The surface this nanobody covers is a spread of loops and neighbouring helices, where polar and charged groups mingle with aromatic and aliphatic side chains. It belongs to an NAD(P)-dependent dehydrogenase of the short-subunit alcohol dehydrogenase family, from Actinomycetes.

Target sequence: MADLTGKSIIVTGAGQGIGLALARNFARNGASVTIAEYNPETAASAEAELVAEGLSVTAVAGDVRSRDDIARTVERALEKFGRIDGLVNNAQISFNGIPLIDHTDDQLQQSVESGAFGSIRFMQAVFPHMKEQGGGSIVNVTSSTALQGFEGGLGYVASKGAIMAATRTAAREWGRHGIRVNAYAPSAMTPASKAFSEAQPEQFAALLSAIPFGRLGDPDADVAPAVSFLLSDDSAFVTGQMFAIDGGQYISPM

Starting nanobody: QVQLVESGGGMVQPGGSLRLSCAASGFTISNSIMSWVRRAPGKGPEWVSDILGKDGKTWYADSVKGRFTISRDNAKNTLYLQMNSLKPEDTALYYCARTEVSVNELNDHWGQGTQVTVSS

Folding the sequences together gives this model.
Amino acid sequence: MADLTGKSIIVTGAGQGIGLALARNFARNGASVTIAEYNPETAASAEAELVAEGLSVTAVAGDVRSRDDIARTVERALEKFGRIDGLVNNAQISFNGIPLIDHTDDQLQQSVESGAFGSIRFMQAVFPHMKEQGGGSIVNVTSSTALQGFEGGLGYVASKGAIMAATRTAAREWGRHGIRVNAYAPSAMTPASKAFSEAQPEQFAALLSAIPFGRLGDPDADVAPAVSFLLSDDSAFVTGQMFAIDGGQYISPM
Amino acid sequence: QVQLVESGGGMVQPGGSLRLSCAASGFTISNSIMSWVRRAPGKGPEWVSDILGKDGKTWYADSVKGRFTISRDNAKNTLYLQMNSLKPEDTALYYCARTEVSVNELNDHWGQGTQVTVSS
């Protein structure tokens, strides 16, 4: 398990699913965690759950499409924990199953604004604090579909491609400030993939057959520890990279 | 526990109207993306319409734009689809579905569906 003692980490989209598993893992490893979550009910329940476990966690209801909401989240993290050592940009609005010919400009705008712009704006907001502190670690969430395409997912795929570009650019520009910027692409059992498995079991079985490990990862056991490594000092020489944490679902040809 | 229960389907003649309902429990629908998706016999799922979280912004597939209206009643925690000028091509099993806004997810809950049949 990575050691995150004394680190202050912001995780966006962390009211449930992978984001909540990340927040739980980081806090169990000694971090103080700020959860940013659009849904105030899941924000409140995520905080209550983790605080009841004795973990150092605060949650902020906010919309990553809003620079004002981003600023309030950063302010809360600073007020509660006095520093910002890590950021995980996990939030993303998605529109599913829409053929490319039918995908509207506004749906594309919402996808790109929540994922790509939200990630960029959050990176910009934490940068002055990480620079002043002499370092930091940022982990963006991308997808192997940004490399392969995904039927019905134009806005999502476009957003994840832009996140890859932003990751590489930030890594090149901020390395001299001791700030690392990486991305990961998950394949995990979440509420969404569980719902999919129940609604469309044959399509789900086909999905699993394409994964070398034959299963989706558990967010807590399989995904969060790998992301925790990227936030820890054990990855001090790692920046600008994409990590497929997906049981071999995507294997880079080069 | 999250539940979505669709109702309001039935048989209607071409040019007719129906209003579908989706009663939601275990969460507040205005905090999520709510969708209507349909599945015609022997076909895969086809997106029909979305309504976004607190914004209340809506989108429609081209095949239904101008004929269908997605709406919700937040006090009743209920999603609606008003379907006008129905065509035989609209015959399908209609589902409502939920996606959390700020998570990196596909639809995470589905209802059981309500059948709409448009025939002479």

Every structure and outcome here is computed, and nothing comes from a binding measurement. Residues are numbered sequentially along each chain, not by an antibody scheme. Each step modifies the working design, the highest-ranked sequence so far, and is compared with it.

## Step 1: W59->Y

The CDR2 replacement W59->Y ranks lower than the start and is dropped. Tyrosine offers a smaller aromatic surface and adds a hydroxyl, but neither sequence is placed reliably on the target, so contacts cannot explain the difference.

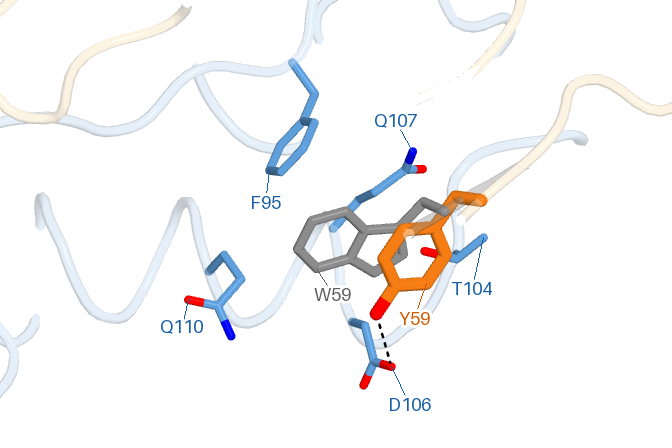
W59->Y, with the old side chain gray, the new one orange, and target F95, T104, D106, Q107 and Q110 blue. Throughout, dashed lines are the polar contacts of just the one model drawn; some don't hold up in repeat predictions, and the text doesn't count them.

## Step 2: K54->R

K54->R, also in CDR2, gives a far better predicted binder and enters the working design. The nanobody now has a well-defined pose. R54 lies against target Y38, with hydrogen bonds from its own backbone to that residue and from its side chain to the tyrosine's backbone. Since lysine is also positive, the advantage probably comes from arginine's flat, hydrogen-bonding guanidinium group.

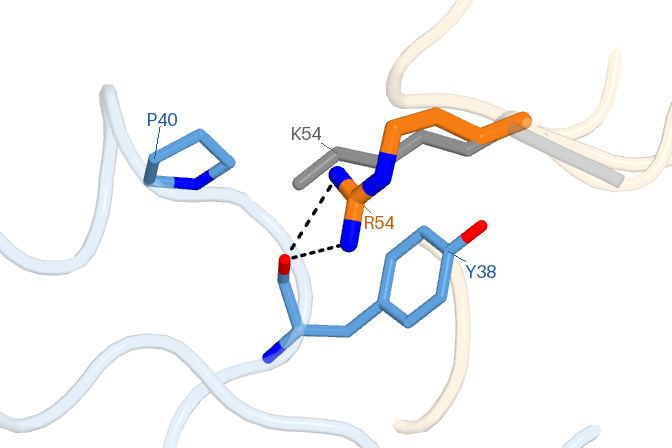
K54->R beside target Y38 and P40.

## Step 3: N31->D and N104->Y

Together, N31->D in CDR1 and N104->Y in CDR3 are expected to hurt badly, and the pose becomes uncertain. Binder N31 had rested on target N39 and P40, while binder N104 fitted against target N90 and Q92 and hydrogen-bonded to Q92 and K160. Either the new charge or the bulky ring could be responsible.

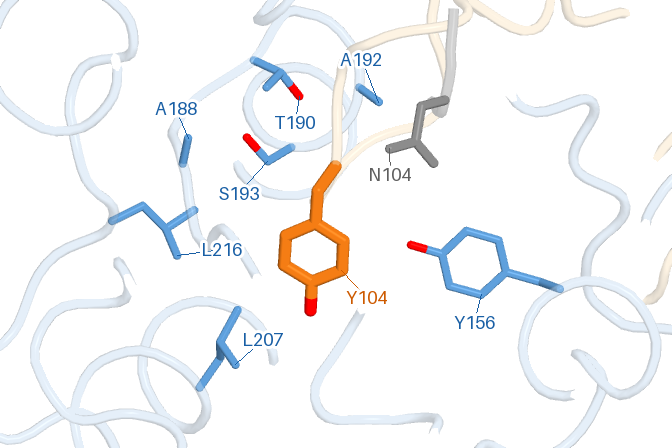
N104->Y laid onto the earlier pose, near target Y156, T190 and A192.

## Step 4: D108->Y

With D108->Y in CDR3, the design is far inferior by the score. The aspartate hydrogen-bonds to target Q16 and sits against P191 and A192, whereas the tyrosine variant has no dependable placement. This spot seems to suit a short hydrogen-bond acceptor better than a large ring.

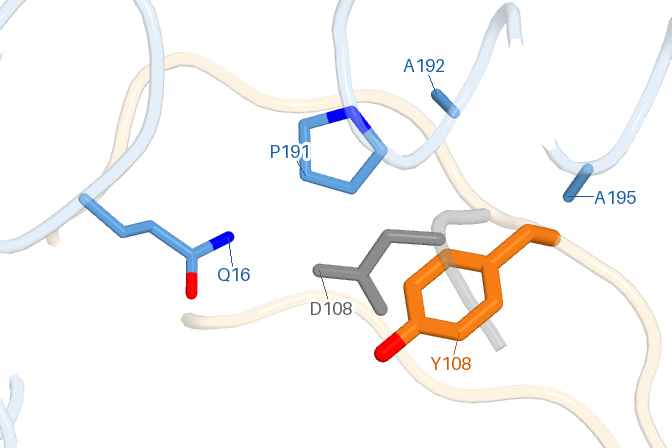
D108->Y superimposed on the earlier pose, with target Q16, P191, A192 and A195.

## Step 5: R54->K and E100->S

Pairing R54->K in CDR2 with E100->S in CDR3 is predicted to weaken binding greatly. No trustworthy pose remains without the arginine on target Y38 and the glutamate on target Q16 and N39. R54->K alone recreates the much poorer starting sequence, so this result says little about serine.

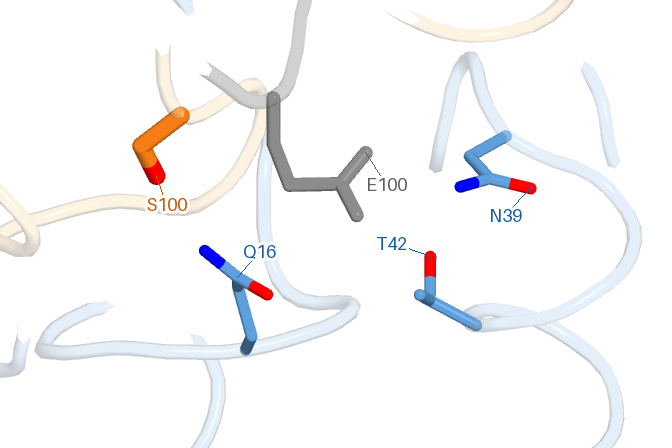
E100->S laid onto the earlier pose, with target Q16, N39 and T42.

## Step 6: I33->R

I33->R in CDR1 leaves the ranking essentially unchanged and is not kept. Isoleucine only grazes target I93 and S94, while arginine hydrogen-bonds to the S94 backbone. Elsewhere, binder E100 gains a hydrogen bond to target T42, and binder N104 loses its bond to target K160. These changes may cancel, so a new hydrogen bond need not mean a better design.

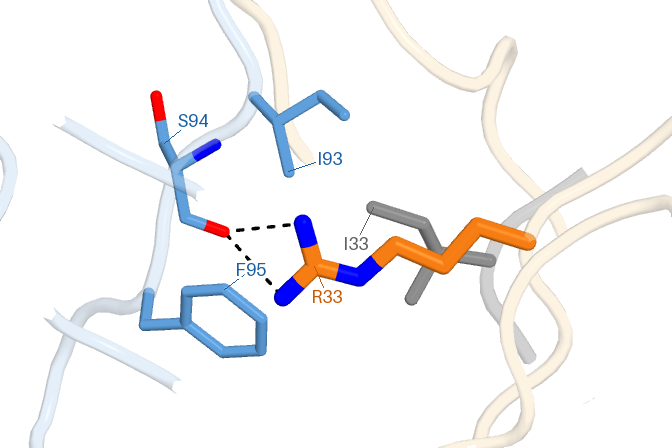
I33->R next to target I93, S94 and F95.

## Step 7: R54->I

The design carrying R54->I in CDR2 ranks far lower and cannot be positioned with confidence. Isoleucine is branched and nonpolar, and its side chain cannot reproduce arginine's hydrogen bond to the backbone of target Y38. Taken with the lysine result, this suggests that neither hydrophobicity nor positive charge is enough here.

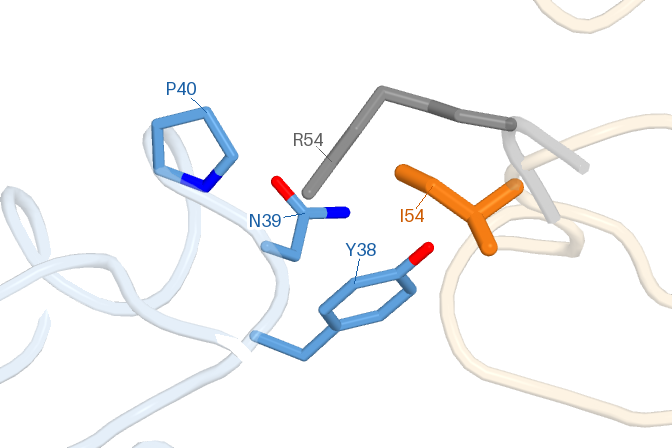
R54->I with target Y38, N39 and P40.

## Step 8: L106->G

L106->G in CDR3 is predicted to strengthen binding and joins R54 in the working design. Leucine had leaned on target N96, whereas glycine merely brushes N96 and A192. Meanwhile, binder S102 gains a hydrogen bond to target E37. The benefit may be indirect, with less bulk and a more flexible backbone letting the rest of the loop settle.

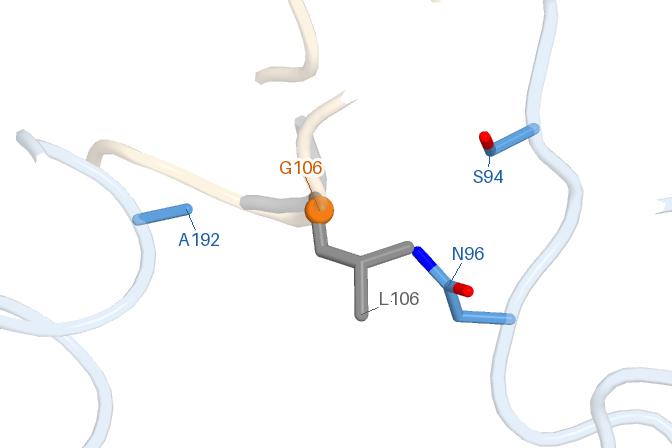
L106->G near target S94, N96 and A192.

## Step 9: E105->I and G106->Y

The CDR3 replacements E105->I and G106->Y make a far poorer predicted binder, with no reliable pose. Binder E105 had rested on target T190, beside a glycine that made little contact. Losing the carboxylate may matter, as may crowding the loop with tyrosine, but the effects cannot be separated.

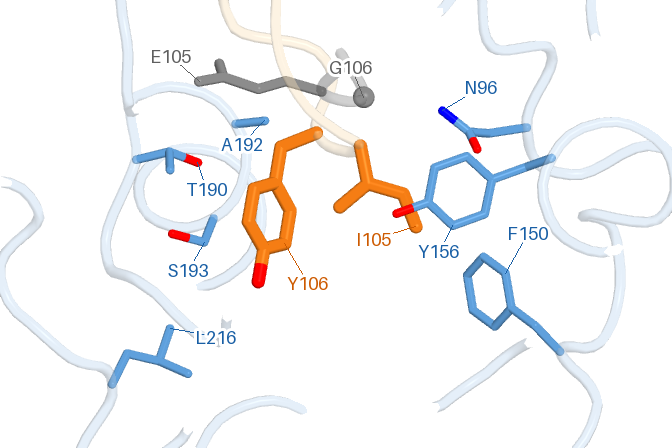
E105->I and G106->Y laid onto the earlier pose, among target N96, Y156, T190 and A192.

## Step 10: W59->Y and N107->Y

W59->Y in CDR2 combined with N107->Y in CDR3 is superior by the score, and both are carried forward. Binder Y59 preserves tryptophan's packing against target F95, D106 and Q107 and its hydrogen bond to D106, but gives up target T104 and Q110. Binder N107 had only skimmed target A192 and A195. Its successor Y107 lies against target N96, to which binder T99 now hydrogen-bonds.

It is tempting to credit Y107, since W59->Y ranks lower in step 1. That comparison, however, uses a different background with an uncertain pose, so the gain belongs to the pair.

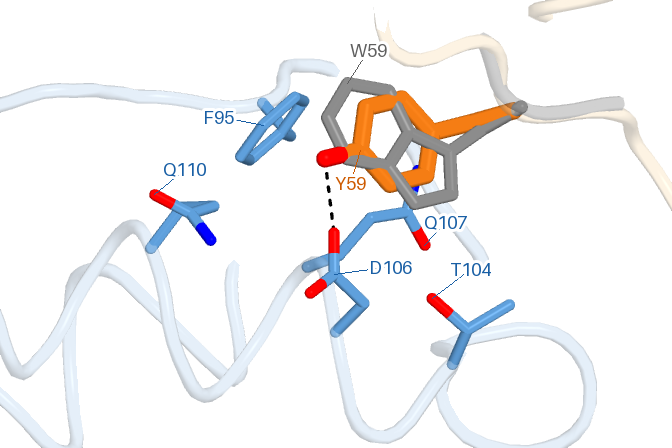
W59->Y with target F95, T104, D106, Q107 and Q110.

## Step 11: E105->D

E105->D in CDR3 is expected neither to help nor to hurt appreciably, and glutamate stays. Binder E105 contacts target G17 and T190 and hydrogen-bonds to the backbone of I18. The shorter aspartate instead lies against target T190 and A192, hydrogen-bonding to T190 and the A192 backbone. Either acid can apparently find suitable partners here.

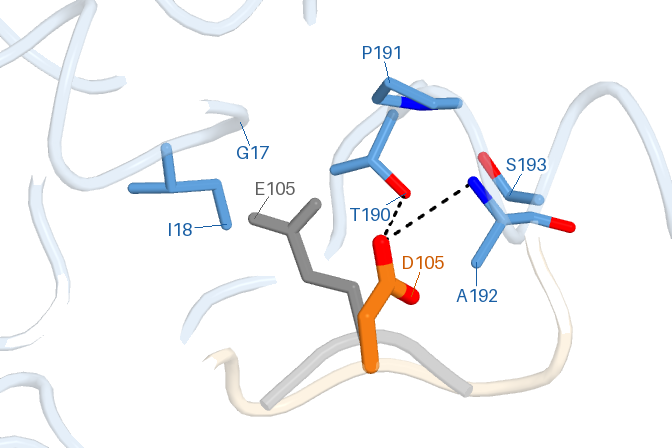
E105->D among target G17, I18, T190 and A192.

## Step 12: R54->N and D55->E

Making R54->N and D55->E together in CDR2 sends the design far lower in the ranking. Binder N54 retains the hydrogen bond from its own backbone to target Y38, but loses arginine's packing and side-chain bond. Binder E55 keeps the salt bridge to target R65 and escapes aspartate's close approach to the like-charged target D63. Binder N31 also gains a hydrogen bond to target N39, and binder N104 a contact with target S94.

Since those other changes look harmless or favorable, the loss of arginine is the likelier cause. That fits the lysine and isoleucine variants, although E55 is not tested alone.

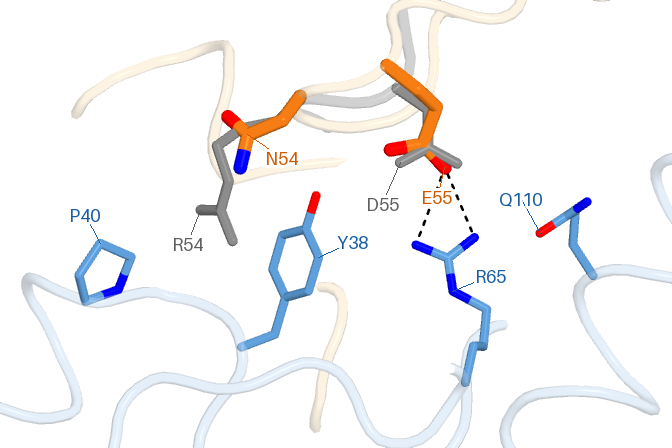
R54->N and D55->E with target Y38, P40, R65 and Q110.

## Step 13: E100->R

A large loss in predicted binding follows E100->R in CDR3. The glutamate sits near the negative target E37, so reversing its charge looks attractive on paper. Yet it also rests on target Q16 and hydrogen-bonds to N39, and the arginine variant has no settled pose. Size and hydrogen-bond geometry may outweigh the nearby repulsion.

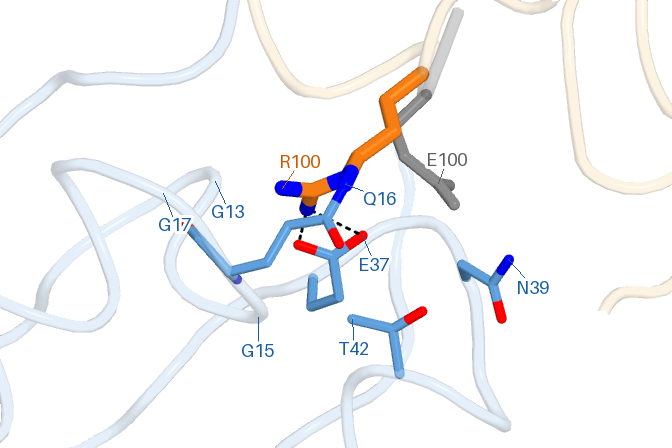
E100->R near target Q16, E37, N39 and T42.

## Step 14: G106->Q

G106->Q in CDR3 yields a poorer predicted binder. Unlike glycine, glutamine packs against target N96 and hydrogen-bonds to it, but binder T99 loses its own bond to that residue. Binder E105 also shifts from target G17 and I18 toward A192. As with leucine, a side chain here seems to make contact at its neighbours' expense.

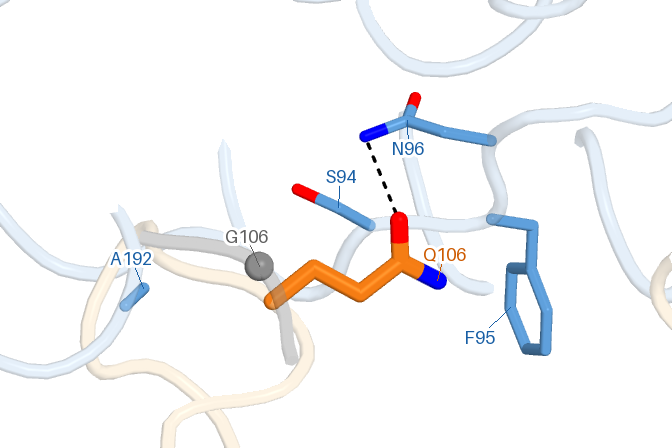
G106->Q beside target S94, F95, N96 and A192.

## Step 15: T28->S and Y107->D

T28->S in CDR1 with Y107->D in CDR3 is far inferior by the score, and its placement is unresolved. Binder T28 had hydrogen-bonded to target E41 through both backbone and side chain, while binder Y107 lay against target N96. Serine keeps a hydroxyl, so exchanging the ring for a charge is the more suspect change, though neither is isolated.

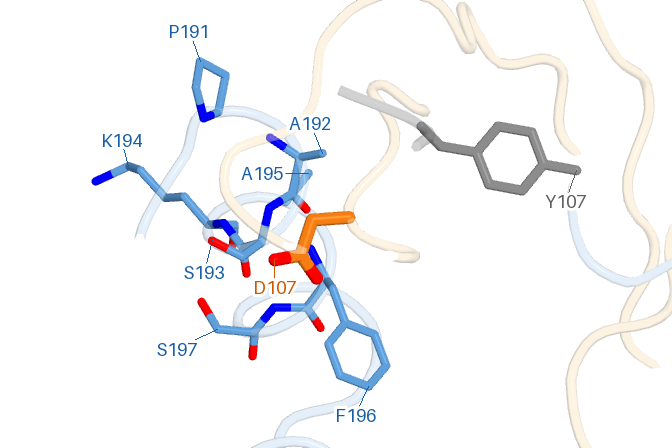
Y107->D superimposed on the earlier pose, near target P191, A192, K194 and A195.

## What this target favors

The best design overall is the one from step 10. It carries K54->R, W59->Y, L106->G and N107->Y, ranks far higher than the start, and has a confidently predicted interface.

Final sequence: QVQLVESGGGMVQPGGSLRLSCAASGFTISNSIMSWVRRAPGKGPEWVSDILGRDGKTYYADSVKGRFTISRDNAKNTLYLQMNSLKPEDTALYYCARTEVSVNEGYDHWGQGTQVTVSS

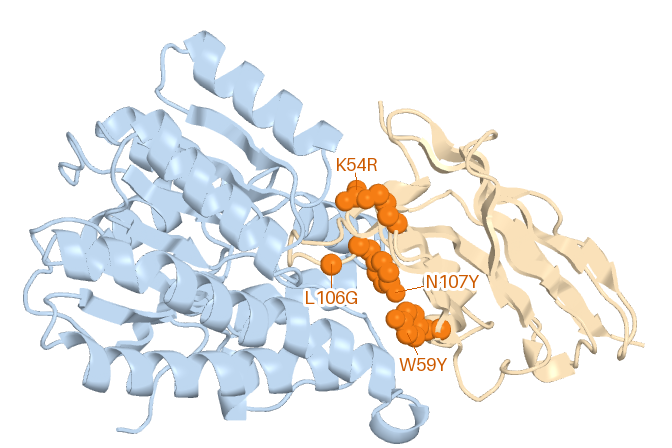
The whole final complex, with the target pale blue, the binder pale orange, and side chains that differ from the start as orange spheres.

The predictions most clearly favor arginine at binder position 54, where it both packs and hydrogen-bonds against target Y38. Nearby, binder D55 and K57 form salt bridges with target R65 and D106 respectively, and an aromatic residue at binder position 59 meets target F95. CDR1 contributes small polar side chains, with T28 on target E41 and N31 on target N39 and P40.

In CDR3, the favored pattern is glutamate at 100 and aspartate at 108, both meeting target Q16, with either acid at 105 beside target T190. Glycine is preferred at 106, apparently leaving its neighbours room to engage. Asparagine at 104 and tyrosine at 107 also belong to this interface, though their support comes only from paired replacements.

The predictions argue against giving up R54, reversing the charge at 100, adding bulk at 106 or placing tyrosine at 108. They also favor judging each added contact by what the surrounding residues lose.